Q: A phenylalanine sits on a strand in the middle of this site, on a bacterial dinitrogenase iron-molybdenum cofactor biosynthesis protein. The binder is a nanobody.

Target: MKIAVTYDENQNVFQHFGHTEQFKIYEIENNEIISSKILSSDGEGHSALAQLLENENIDKLICGGIGGCAVNALGQAGIEIFAGISGSADEAVNALLNGTLEQTTSPNCNHHGEGHQHHHGEGHSCGHSCH

Starting nanobody: DVQLVESGGGLVQAGGSLRLSCAASGFTLRKYFTYWGRQAPGKGREWVSGISRDGNTTYYASSVKGRFTISRDNAKNTLYLQMNNLKPEDTALYYCATAWAMLPNYLELAHYWGQGTQVTVSS

How do they meet?

A: Every structure and effect described here is computed, not measured. Numbering runs sequentially along each chain, with no antibody scheme.

That phenylalanine is target F82, and binder Y59 in CDR2 rests against it. Binder R53 forms a salt bridge with target E80. In CDR3, M102 pairs its backbone with target I81, while W100 lies against a target helix.

Q: What does the first step, N105D in CDR3, do?

A: It ranks about the same. Neither amide nor acid holds a steady target contact, and the starting design remains the current lead.

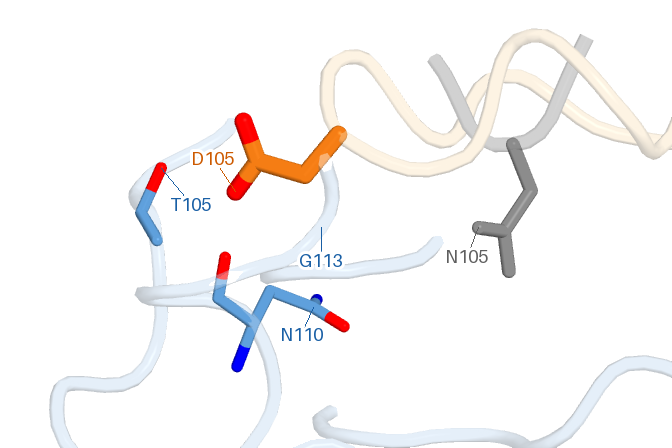
N105D near target T105, N110 and G113, with the old side chain gray, the new one orange and target residues blue. Throughout, dashed lines are the polar contacts of just the one model drawn; only those that persist from model to model count as bonds in the text.

Q: And A101H, also in CDR3?

A: That ranks worse and is dropped. Alanine sits against target I81, so the larger, more polar histidine may fit poorly, though the variant has no reliable pose to confirm it.

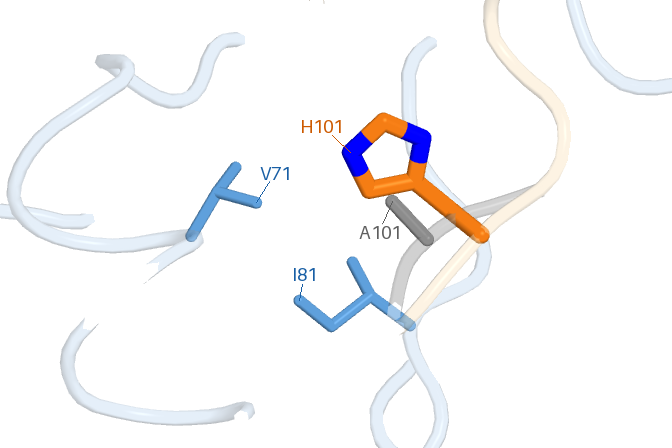
A101H beside target V71 and I81.

Q: What about W100G, next door?

A: The design ranks worse, so tryptophan stays. Its rings cover target V71 and G75. The variant's placement is uncertain, but glycine plausibly gives up that cover and loosens the loop.

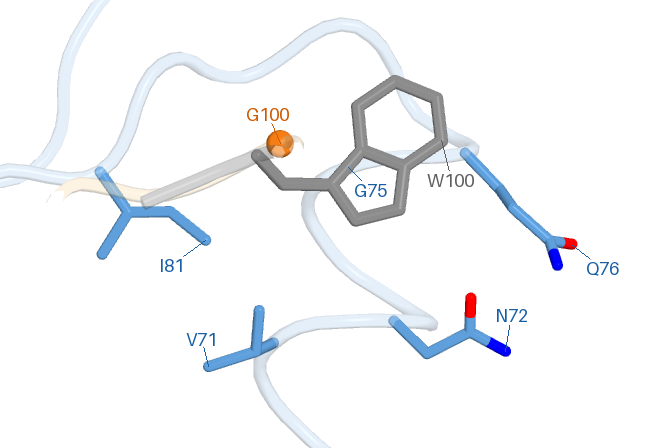
W100G with target V71, N72, G75 and I81.

Q: How does L103A in CDR3 fare?

A: It ranks level with the current lead and is not kept. The pose shifts, yet alanine meets target P107 as leucine does, suggesting this contact needs little bulk.

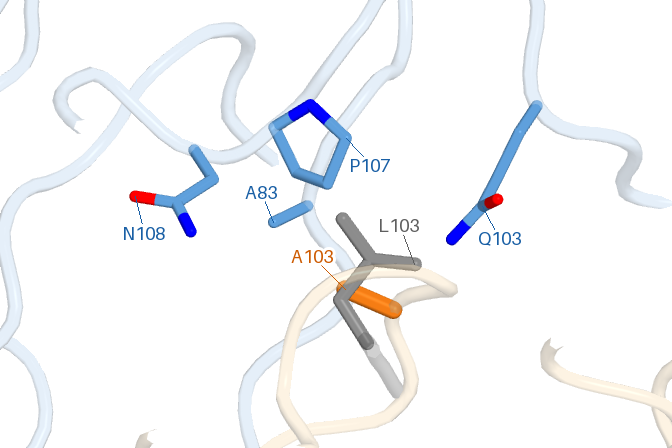
L103A near target A83, Q103 and P107.

Q: And K31R in CDR1?

A: The ranking hardly moves, and lysine stays. Neither positive side chain engages the target steadily.

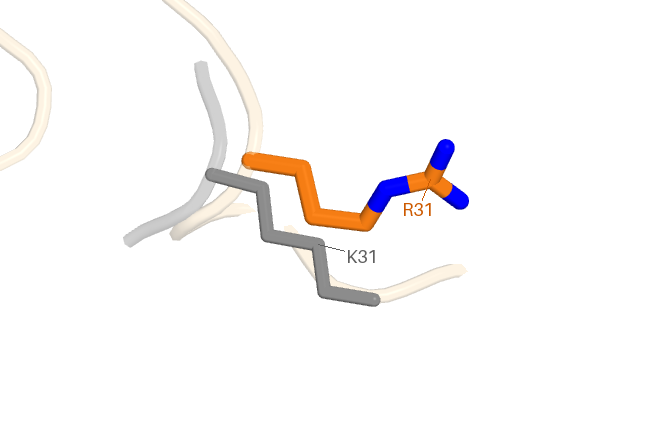
K31R, with no target residue close enough to draw.

Q: What comes of N56Y in CDR2?

A: A similar rank, so the current lead stands. Asparagine grazes target G99, while tyrosine only brushes target N31. Binder framework residue K65 loses its salt bridge to target E102 at no evident cost.

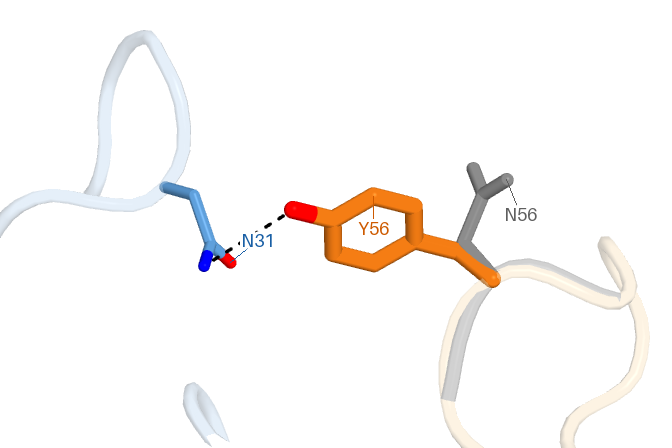
N56Y beside target N31.

Q: And D54G in the same loop?

A: It ranks worse and is set aside. Aspartate only skims target K60, and the variant cannot be placed confidently, so contacts explain little. Lost charge attraction or a floppier loop could be responsible.

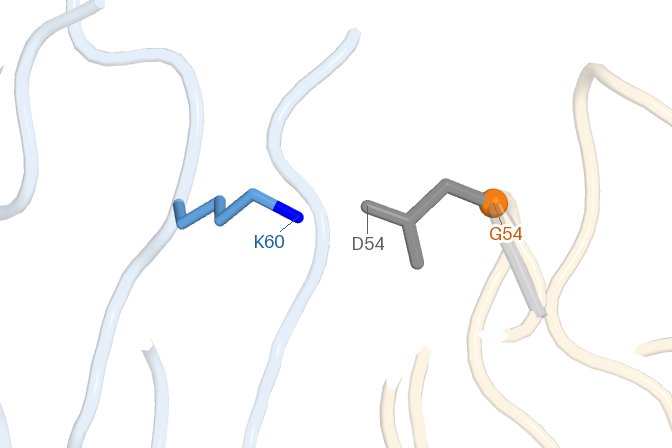
D54G near target K60.

Q: What if D54N and N56S in CDR2 join N105Y and L109F in CDR3?

A: Together they rank worse, and none is kept. In the current lead, D54 and N56 lightly touch target K60 and G99, N105 has no steady partner, and L109 lies on target G68. Without a dependable new pose, no single change can be blamed.

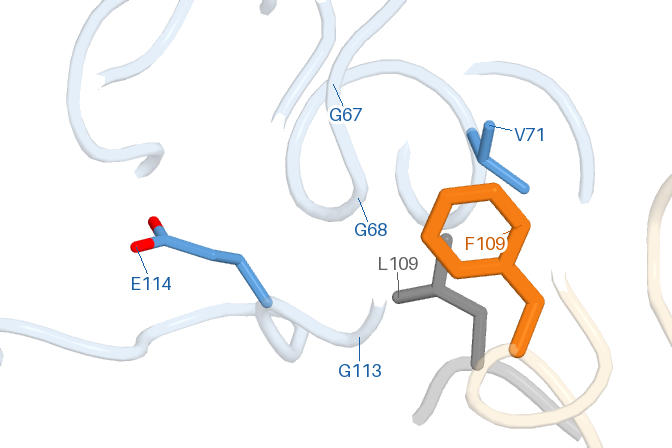
L109F with target G67, G68 and V71.

Q: How about R53H, N56S and T58A in CDR2, with P104L in CDR3?

A: This set ranks worse and is discarded. Besides its salt bridge, R53 hydrogen-bonds to target E80 and the backbone of G78, whereas the other replaced residues make little or no contact. Shorter, mostly neutral histidine is a suspect, but the new pose is uncertain and the change is not isolated.

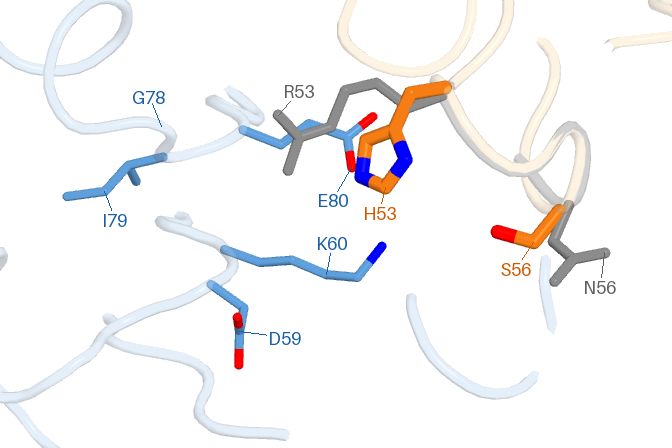
R53H and N56S with target K60, G78 and E80.

Q: And R53A, T58S, L103Y and P104S, across those same loops?

A: Again the variant ranks worse, leaving the current lead in place. Alanine cannot pair with the charge of target E80, tyrosine adds bulk near target P107, and serine removes proline's rigidity. Any might matter, since no trustworthy pose emerges.

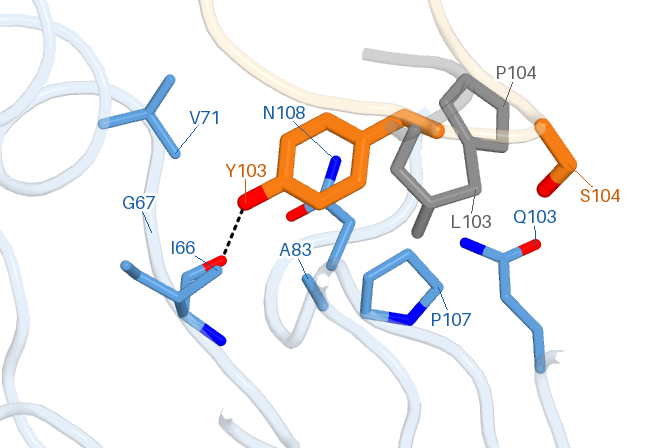
L103Y and P104S near target A83, Q103 and P107.

Q: What about Y59F in CDR2 with M102R, L103I and L109F in CDR3?

A: They rank worse and are left behind. The original residues touch target F82 and L101, I81 and Q103, P107, and G68, respectively. Arginine may be awkward beside the hydrophobic strand residues, but the variant's arrangement is unresolved.

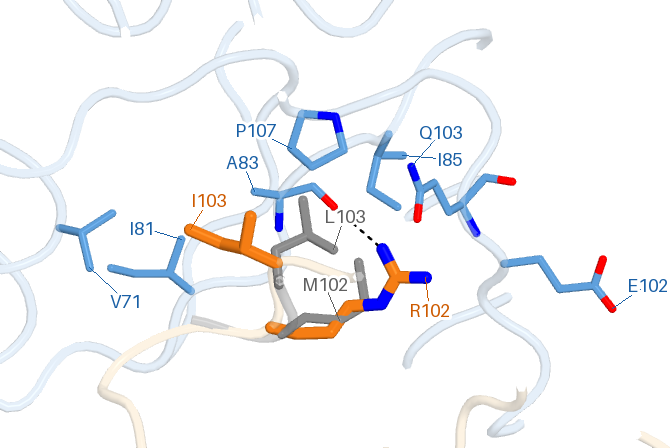
M102R and L103I with target I81, Q103 and P107.

Q: And N56R in CDR2 with A101V, L103N and N105D in CDR3?

A: This combination ranks better and becomes the current lead. In a shifted pose, R56 goes beyond asparagine's glancing contact to hydrogen-bond with target N31 and the backbone of L97. V101 keeps target I81 and adds V71. N103 trades leucine's contact with target P107 for hydrogen bonds to A83 and Q103, and the previously unpartnered position 105 bonds to the backbone of target S106.

Binder Y106 also gains target I66 and V71, while Y59 leaves F82. Polar groups satisfying exposed backbone probably help, but the credit belongs to the set; N105D alone makes no clear difference.

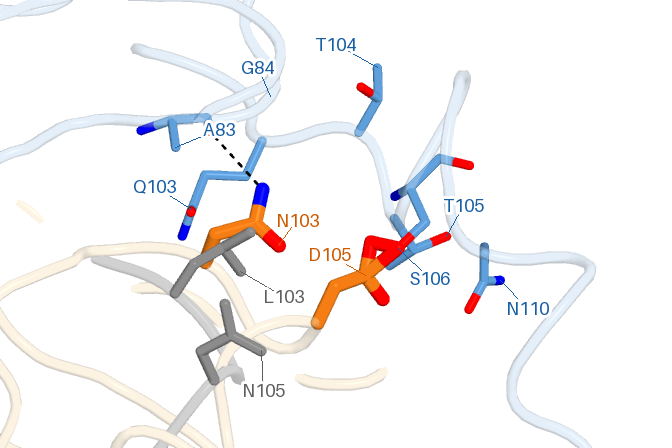
L103N and N105D with target A83, Q103 and S106.

Q: From there, what does M102L in CDR3 do?

A: Its rank is about equal, so methionine stays. Leucine keeps the backbone pairing with target I81 but loses F82 and Q103. Binder F33 meanwhile settles against target E80, I81 and F82, perhaps compensating.

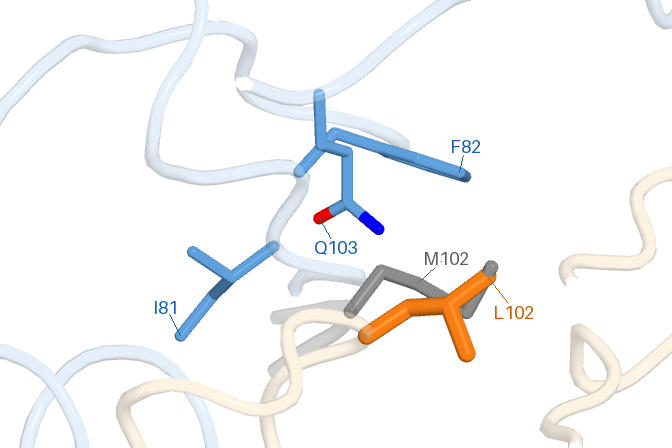
M102L beside target I81, F82 and Q103.

Q: And W100N in that loop?

A: It ranks much the same and is not adopted. Asparagine retains target G75 but loses V71 and the backbone bond to I81, and binder L109 leaves target G68. The contacts do not explain this tolerance. Unlike glycine earlier, asparagine may preserve the loop's shape, or the revised CDR3 may depend less on tryptophan.

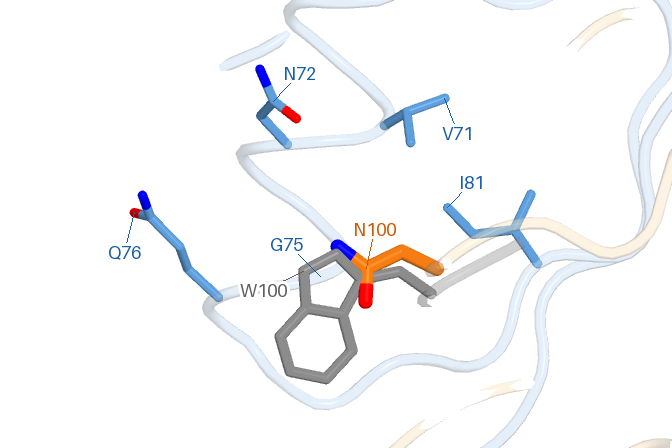
W100N with target V71, G75 and I81.

Q: What happens with T57L in CDR2?

A: The design ranks better, making it the current lead. Threonine only brushes target L96, G99 and L101, whereas leucine nestles against F82 and G99. A longer nonpolar side chain seems to suit this hydrophobic patch. Binder Y106 also picks up target C126.

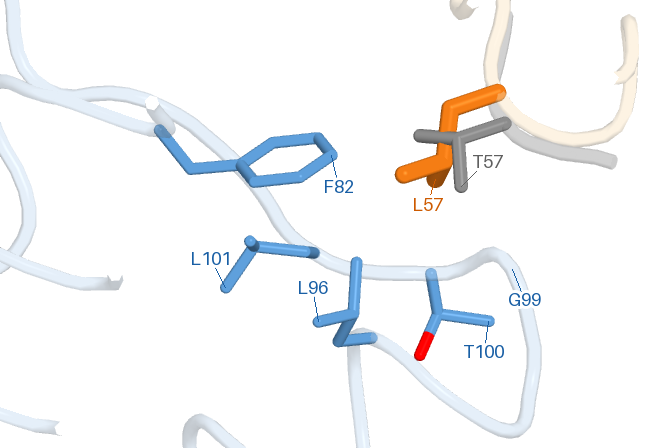
T57L among target F82, L96, G99 and L101.

Q: How about Y59I in CDR2 with W100K, M102R and Y106W in CDR3?

A: That ranks far worse, and none carries forward. Beforehand, Y59 and Y106 hydrogen-bond to the target backbone at L101 and I66, while W100 and M102 pair with I81. The changes remove both tyrosine hydroxyls and bring positive charges toward a largely nonpolar surface. Either could hurt, but there is no credible pose to inspect.

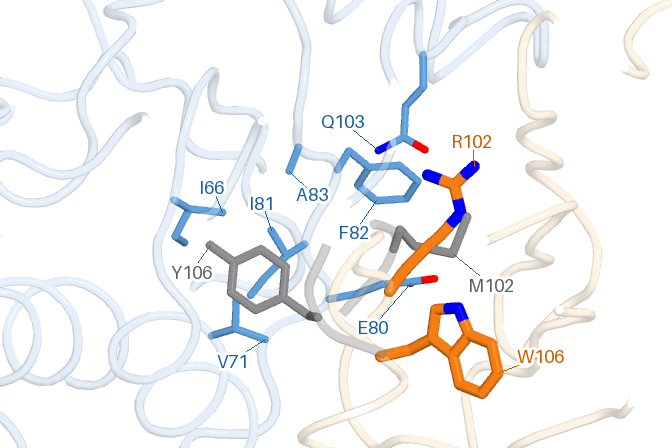
Y106W and M102R with target I66, I81, F82 and A83.

Q: And F33V in CDR1?

A: It ranks far better and takes over as the current lead. Phenylalanine has no steady contact here, while valine rests against target E80. The pose shifts: binder S52 meets target F82, L57 reaches L96, and W100 hydrogen-bonds to N72. Binder Y59 lets go of target L101 and Q103, and Y106 loses its bond to I66. Removing the bulky ring may let the loops seat more closely.

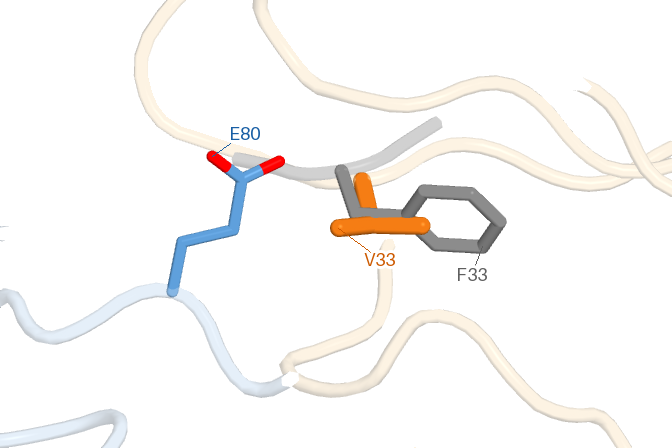
F33V beside target E80.

Q: What of R53Y and L57I in CDR2 with N103V and L107I in CDR3?

A: The result ranks far worse and is rejected. Y53 keeps target E80 but loses arginine's bond to the G78 backbone, and I57 no longer reaches target L101. V103 touches target Q103 and P107, but its side chain cannot replace asparagine's bonds to A83 and T104. Position 107 has no steady contact either way.

As the pose shifts, binder Y59 and D105 gain packing, but V33 leaves E80, and W100 and M102 lose backbone bonds to I81 and Q103. Lost hydrogen bonding is a plausible cause, though no change is isolated.

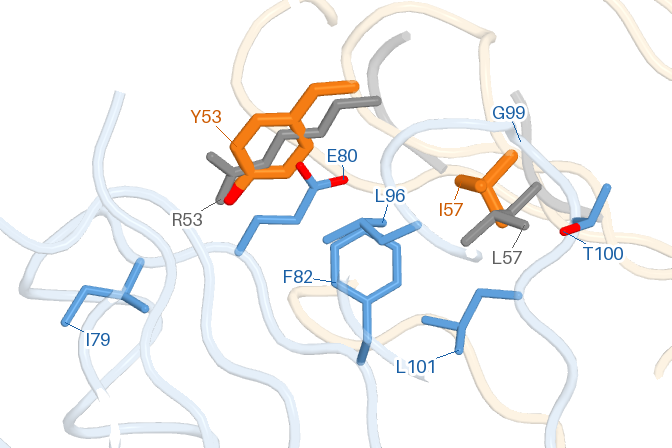
L57I and R53Y with target E80, F82, L96 and L101.

Q: Which design comes out best overall?

A: The one carrying F33V, N56R, T57L, A101V, L103N and N105D. It ranks far better than the start, with a confidently predicted interface.

Its sequence: DVQLVESGGGLVQAGGSLRLSCAASGFTLRKYVTYWGRQAPGKGREWVSGISRDGRLTYYASSVKGRFTISRDNAKNTLYLQMNNLKPEDTALYYCATAWVMNPDYLELAHYWGQGTQVTVSS

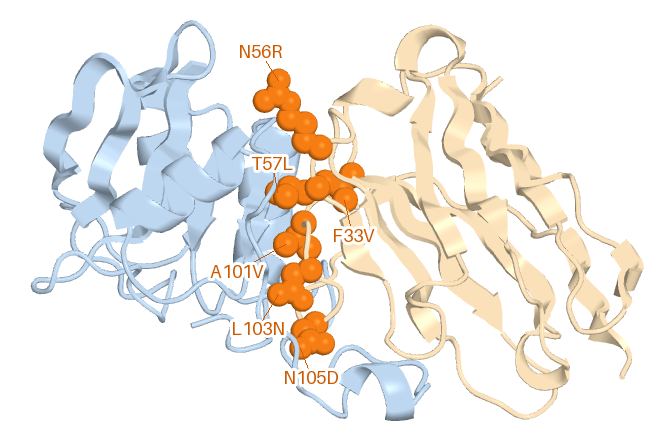
The whole final complex, target pale blue and binder pale orange, with side chains that differ from the start as orange spheres.

Q: So what does this target want from a binder?

A: The predictions favor a CDR3 whose backbone at 100 and 102 pairs with target I81, with a compact nonpolar residue at 101 against target V71 and I81. Asparagine at 100 and leucine at 102 are tolerated in the revised loop. The clearest single gains are leucine at binder 57, on the hydrophobic patch around target F82, and the smaller valine at 33.

Around that core, they favor hydrogen-bonding side chains that reach the target backbone: R53 to G78, R56 to L97, N103 to A83 and T104, and D105 to S106. Support for these comes from combined changes. Binder Y106 adds aromatic cover near target I66.

They disfavor glycine at binder 54 or 100 and histidine at 101. Replacing R53, or introducing M102R or L109F, also looks risky, though each appears only alongside other changes.